Mutational analysis of a minibinder against the bacterial toxin Doc

Target sequence (Doc): MSAANDAWVWLSLQLIHAVHEEQLAEHGGPAGVRDEGLLVSAMGRPQNRALYESPDAAALAASYAFGIARNHPFTDGNKRTAFVAMEVFLDLNGFELRATDHDCVLTTLKLAAGQLDEEALAEWVRAHLAPRSS

Starting minibinder sequence (74 residues): DDDVEDIFERFLKNRPDLDPPWRKFMKKFIKHLIQLVKDGGISPDDVADIVERIYDRWWRFYKEFDQIDDDDDQ

Folding the sequences together gives this model.
């Protein structure tokens, strides 16, 4: 197997746009990206951390979700997109988030309300993380 | 690509009633996932497993979110 820590699979802007477009199609919210620069900033945050730190998968996933939830790059669907980005990152990198759907929603709402900072989110992720079985 | 179509058809086989917007999204999502992992050592079978797990979570997550978020967004 490859050395996972040397080769994180990073999310792309295209993937996140696709996720957000489906959220709007399903729920009917206002279309569009409110600020593309804020999205680019949120998507670059985990990669920037990896340049200067040795973050684990939980920290990187939390950084994606925190950046999207707090930067509000989309007109609507920021909360749901933030959570999905975190979970997709974890799965692409060999992990599985094992938490109830209810807990996932509550955690996402706390994050969006400013009641959960990035480190606390990372700790929550880490407590619910398991290796993905192949 | 053949992998995109194969994974998408496998995904749809158990979901004959999947709404058209979800079908369109899942195909686009699978395409982008394969592009992200083409050099990364993740096999098409692993991608198929990821797609199944994420869809199941998303479906239940969105349903639970709608019940709770209606109260929170007001």

The site on Doc was largely helical. Binder helix 2 lay against Doc L15, A18, V19 and E22, while helix 3 ran from Doc L92 and V88 toward V105 and L109. Charged Doc residues, including R80, E87, D91 and D101, bordered these nonpolar surfaces.

All structures and effects on binding were computed, and none was tested experimentally. Each design was compared with the parent sequence, meaning the best one up to that point. Target residues are introduced by "Doc"; all others belong to the binder.

Design 1. F65L replaced a helix 3 phenylalanine that rested against Doc K79, V105, T108 and L109. The score was essentially unchanged, and the parent sequence was retained. Leucine touched Doc R80 and L109, covering less of the patch, which suggested that an aromatic ring was not essential here.

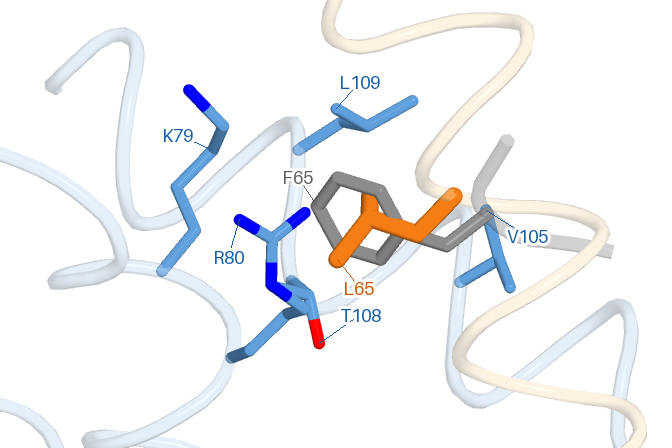
F65L beside Doc K79, R80, V105, T108 and L109, with the old side chain in gray, the new one in orange and target residues in blue. Here and below, any dashes link polar atoms that lie close in one sampled model; some don't hold up in repeat predictions, and the text doesn't count them.

Design 2. P21H in helix 2 was combined with W58Y in helix 3. P21 had grazed Doc E22, and W58 had covered Doc V19 and V84. The design scored level with the parent sequence and was not adopted. H21 hydrogen-bonded to Doc E22, and Y58 to Doc Q23, while the salt bridge from D66 to Doc R80 disappeared. The new hydrogen bonds may only have repaid the cost of displacing water.

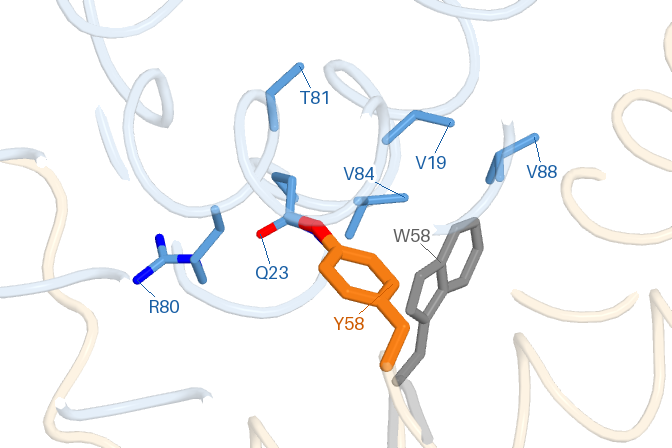
W58Y among Doc V19, Q23, V84 and neighboring residues.

Design 3. H32M altered a helix 2 residue lying against Doc Q14 and L15, and R60Y replaced a helix 3 arginine paired with Doc D101. By the score, the design was comparable to the parent sequence, which stayed in place. M32 additionally reached Doc A18, and Y60 lay against Doc D101 and V105. This added packing may have offset the salt bridges lost at R60 and D66.

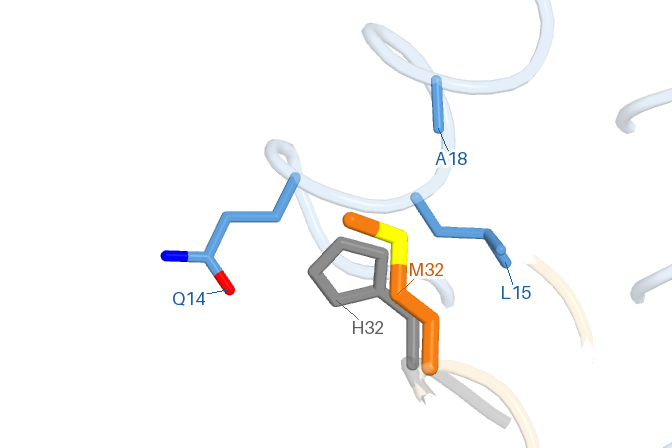
H32M next to Doc Q14, L15 and A18.

Design 4. W59V shortened a helix 3 side chain that had no persistent contact with Doc. The design was superior by the score and became the parent sequence. Valine did not engage the target either, although Y62 now touched Doc H27. An indirect effect on the helix was possible, but the contacts offered no clear explanation.

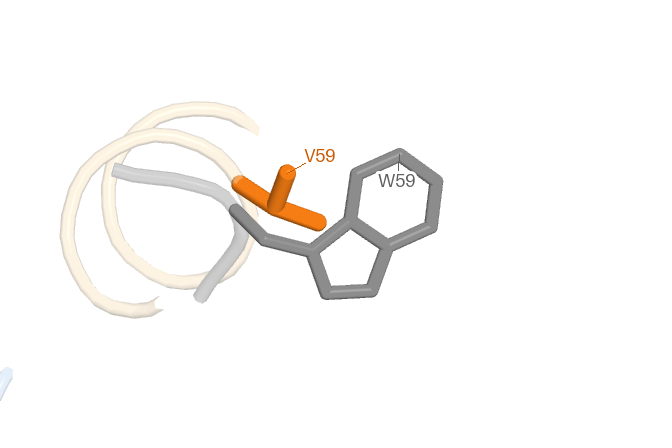
W59V, with no Doc residue near enough to be drawn.

Design 5. E64R and F65W changed adjacent helix 3 residues. E64 had hydrogen-bonded to Doc H102 and touched Doc V105; F65 had contacted Doc K79, R80, V105, T108 and L109. The pair proved inferior by the score and was discarded. Tryptophan kept the same partners, whereas R64 switched to a salt bridge with Doc D101. Losing the Doc H102 bond, along with salt bridges at D66 and D69, may have contributed, though neither mutation was isolated.

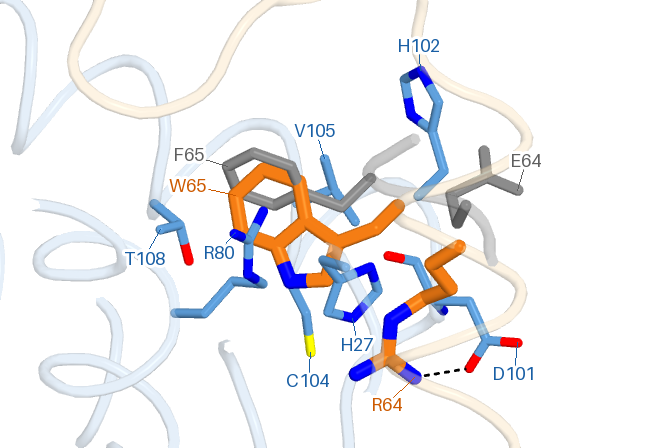
E64R and F65W near Doc R80, D101, H102 and V105.

Design 6. G40H added a side chain at a loop position with no lasting target contact, and Y62S removed a helix 3 ring that lay against Doc Q23, H27 and R80. By the score this design was superior, and both mutations were carried forward. H40 hydrogen-bonded to the backbone of Doc W8 and touched Doc V9. S62 only brushed Doc E26 and H27, while D66 gained a hydrogen bond to Doc H27. Either a new loop anchor or reduced crowding could have accounted for the gain.

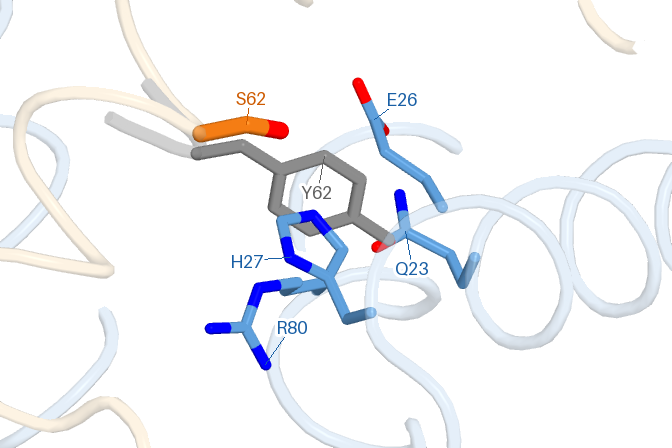
Y62S beside Doc Q23, E26, H27 and R80.

Design 7. D46I replaced a helix 3 aspartate in marginal contact with Doc R132 and S134. The result was markedly inferior by the score and was rejected. Isoleucine merely grazed Doc R132, and packing shifted along the helix: I50 left Doc R132, I54 moved from Doc D91 to E87, and R57 from Doc F83 to E87. Aspartate may have stabilized the start of the helix, since these shifts hardly explained so large a loss.

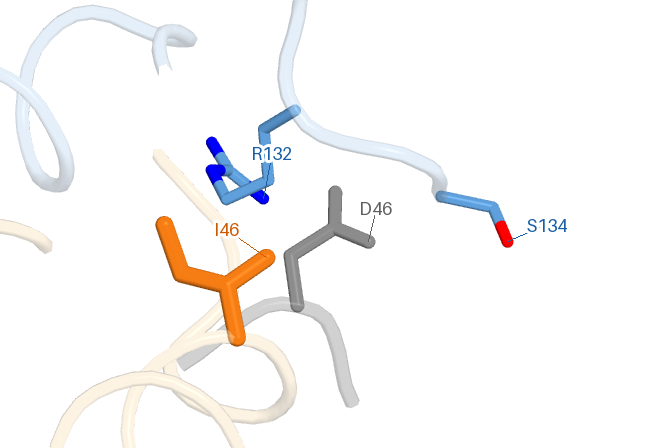
D46I near Doc R132 and S134.

Design 8. W58M and F65M exchanged helix 3 aromatics for methionine. W58 had touched Doc V19, E22, Q23 and V84, and F65 had touched Doc K79, R80, V105 and L109. Superior by the score, this design became the parent sequence. M58 retained Doc V84, and M65 retained Doc R80, V105 and L109. D46 gained a salt bridge to Doc R132, and I54 and R57 met Doc E87. Flexible nonpolar side chains may have let the helix settle better, but their separate contributions were unresolved.

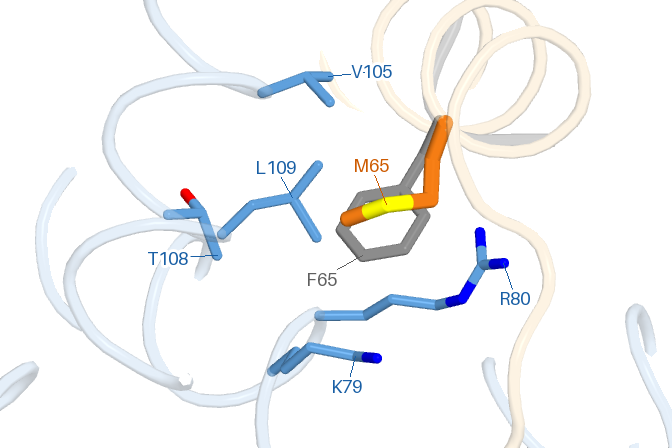
F65M among Doc K79, R80, V105, T108 and L109.

Design 9. F25K and F29I were introduced in helix 2, where F25 had covered Doc A18, V19 and E22, and F29 had reached Doc L15, V19 and V88. The design scored as inferior and was dropped. K25 lay against Doc E21, E22 and A25, and I29 against Doc A18, V19 and E22, out of reach of Doc L15 and V88. Poorer coverage of the nonpolar surface was a likely cause.

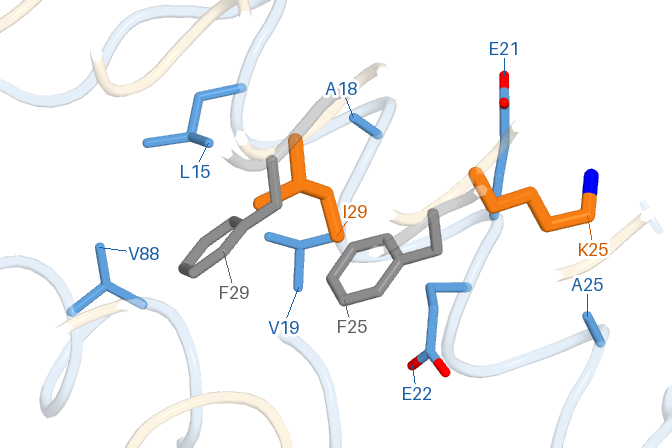
F25K and F29I with Doc L15, A18, V19, E21, E22, A25 and V88.

Design 10. L36W in helix 2 was paired with I42L in the following loop. Both original residues had lightly touched Doc V9 and L92, and L36 also skirted Doc W10, L11, S12 and L15. By the score, the design was far inferior, so the parent sequence stood. W36 pressed against Doc V9 and W10, L42 remained peripheral, and H40 lost its bond to Doc W8. Tryptophan may have been too bulky here, although I42L could also have been responsible.

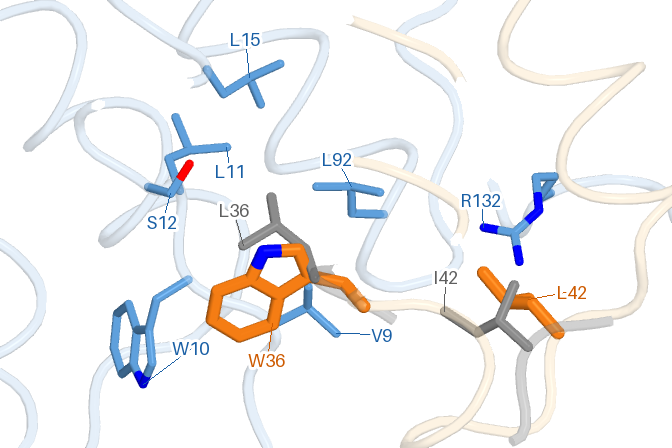
L36W and I42L near Doc V9, W10, L92 and R132.

Design 11. K28L replaced a helix 2 lysine that touched Doc A18 and formed a salt bridge with Doc E21; D73S altered a tail residue lacking stable target contacts. The score showed no appreciable difference, and neither mutation was kept. L28 still met Doc A18, S73 stayed free, and W22 gained a hydrogen bond to Doc E22. The lost salt bridge appeared dispensable.

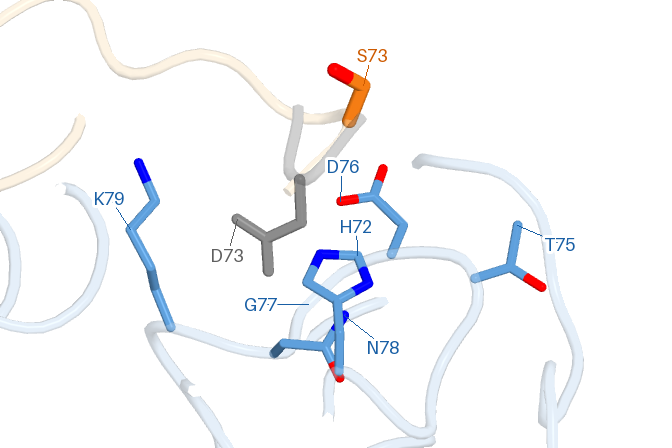
D73S in the vicinity of Doc H72, D76 and K79.

Design 12. F25M replaced the helix 2 ring over Doc A18, V19 and E22, and D73E lengthened the unengaged tail aspartate. This combination was inferior by the score and was set aside. M25 contacted Doc E21 and E22, while E73 approached the similarly charged Doc D76. Both lost nonpolar packing and charge repulsion were plausible causes.

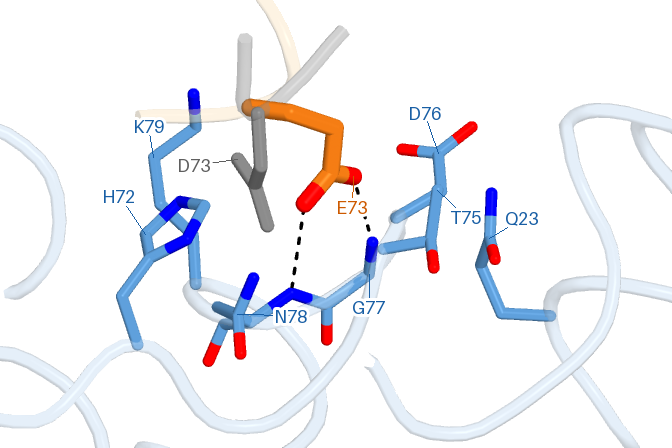
D73E near Doc D76, K79 and surrounding residues.

Design 13. I42F enlarged the loop residue that skimmed Doc V9 and L92. The design was about equal to the parent sequence by the score and did not replace it. Phenylalanine settled more firmly on those residues, but H40 lost its bond to Doc W8, D46 its salt bridge to Doc R132, and I50 its contact with Doc L92. Gains and losses apparently cancelled.

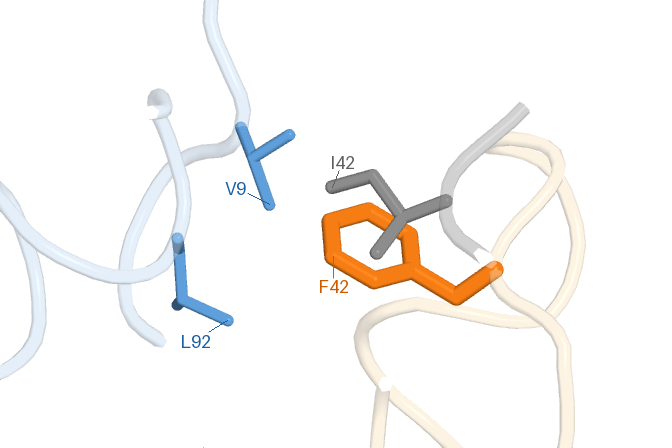
I42F beside Doc V9 and L92.

Design 14. H32Q changed the helix 2 histidine adjoining Doc Q14 and L15. The score hardly moved, and histidine was retained. Glutamine made the same contacts. Together with design 3, this suggested that the position accepted side chains of similar size, whether polar or not.

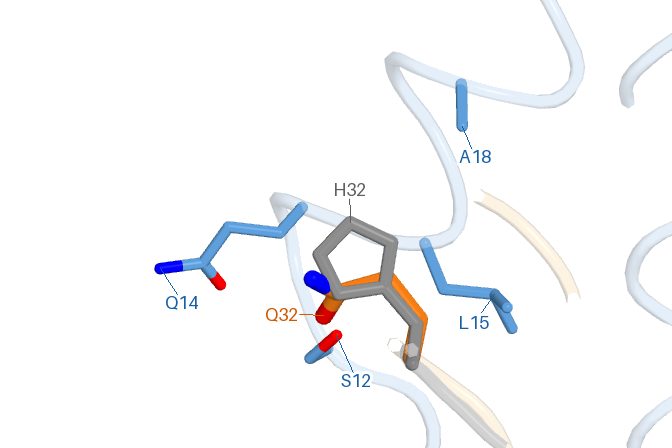
H32Q with Doc S12, Q14, L15 and A18.

Design 15. K28E reversed the charge of the helix 2 residue contacting Doc A18 and E21, and D72W placed a large ring at a tail position without a regular partner. The design was neither superior nor inferior by the score, leaving the parent sequence unchanged. E28 disengaged from the target, W72 lay against Doc H27 and R80, and H40 lost its bond to Doc W8. Either the tail contact compensated, or these interactions mattered little.

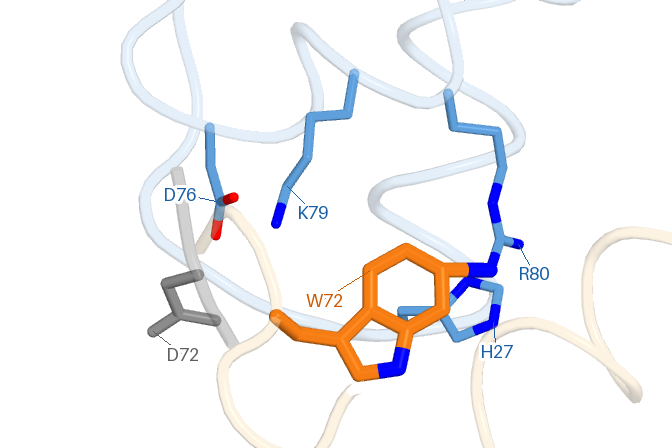
D72W near Doc H27, D76, K79 and R80.

Design 16. F25M was made alone, again removing the ring from Doc A18, V19 and E22. It was inferior by the score and was not carried forward. Methionine lay against Doc E21 and E22, and F29 lost Doc V88. This mutation was therefore sufficient for a loss like that of design 12, probably because methionine left Doc A18 and V19 less well covered.

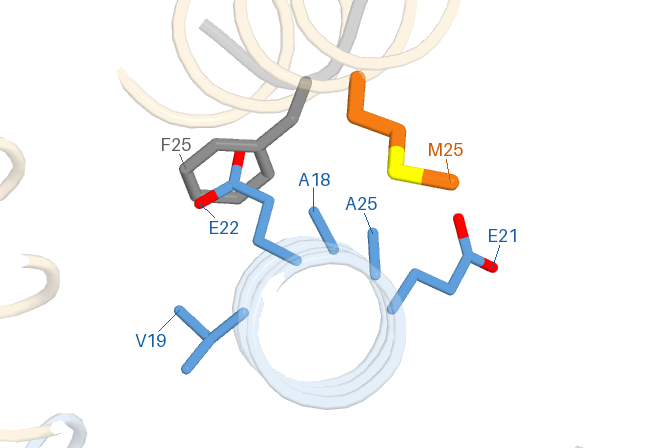
F25M beside Doc A18, V19, E21, E22 and A25.

Design 17. F61L reduced a helix 3 residue seated among Doc R80, F83, C104, V105 and T108. The design was greatly inferior by the score, and the parent sequence was kept. Leucine no longer reached Doc R80 or T108, and E64 lost its hydrogen bond and packing with Doc H102. The full ring was probably needed to fill this pocket and position the adjacent helical turn.

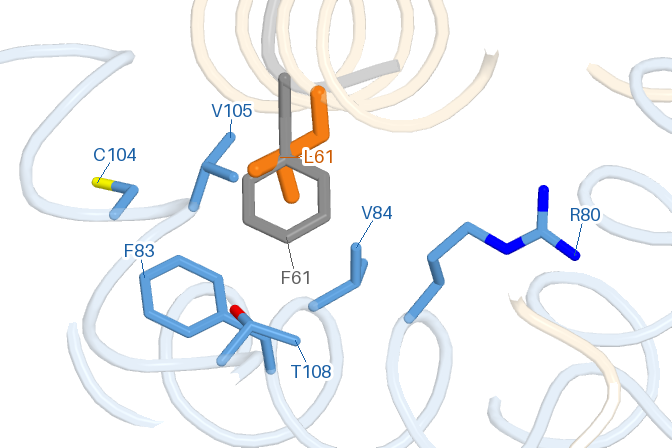
F61L among Doc R80, F83, V84, C104, V105 and T108.

Design 8 was the best overall. It carried G40H, W58M, W59V, Y62S and F65M, was far superior to the starting minibinder by the score, and had a confidently predicted interface.

Final sequence: DDDVEDIFERFLKNRPDLDPPWRKFMKKFIKHLIQLVKDHGISPDDVADIVERIYDRMVRFSKEMDQIDDDDDQ

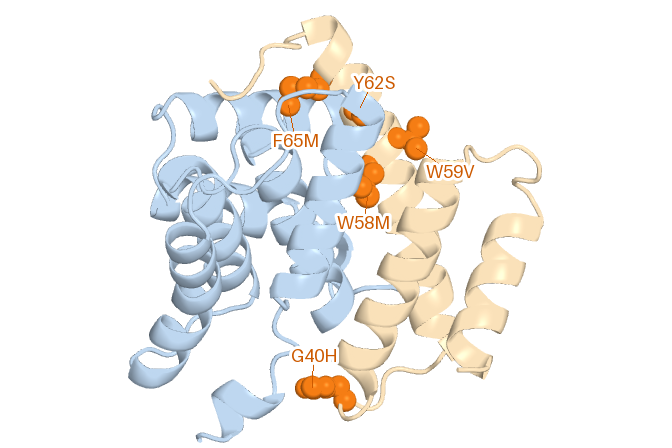
The final complex, with Doc in pale blue, the binder in pale orange and side chains that differ from the start as orange spheres.

Overall, the predictions favored aromatic anchors on both contacting helices: F61 in the pocket around Doc F83, C104 and V105, and F25 over Doc A18 and V19. F29 covered Doc L15 and V88, although it was changed only together with F25. Elsewhere, the favored combination was less bulky, with methionines at 58 and 65 against Doc V84 and L109, respectively, valine at 59 and serine at 62. In the final model, S62 hydrogen-bonded to Doc H27 and R80, and H40 reached the backbone of Doc D6 and W8, though these residues were only introduced together.

Complementary polar residues surrounded this core. R53 paired with Doc D91 and R57 with Doc E87 and D101, neither arginine having been varied, and E64 hydrogen-bonded to Doc H102. Positions 28, 32 and 60 tolerated the substitutions tried. For predicted binding, the changes to avoid were leucine at 61, methionine at 25 and isoleucine in place of D46, as well as the pairs F25K/F29I, L36W/I42L and E64R/F65W. The models thus favored a binder with phenylalanines on Doc's nonpolar patches, smaller or flexible side chains around F61, and matching charges at the rim.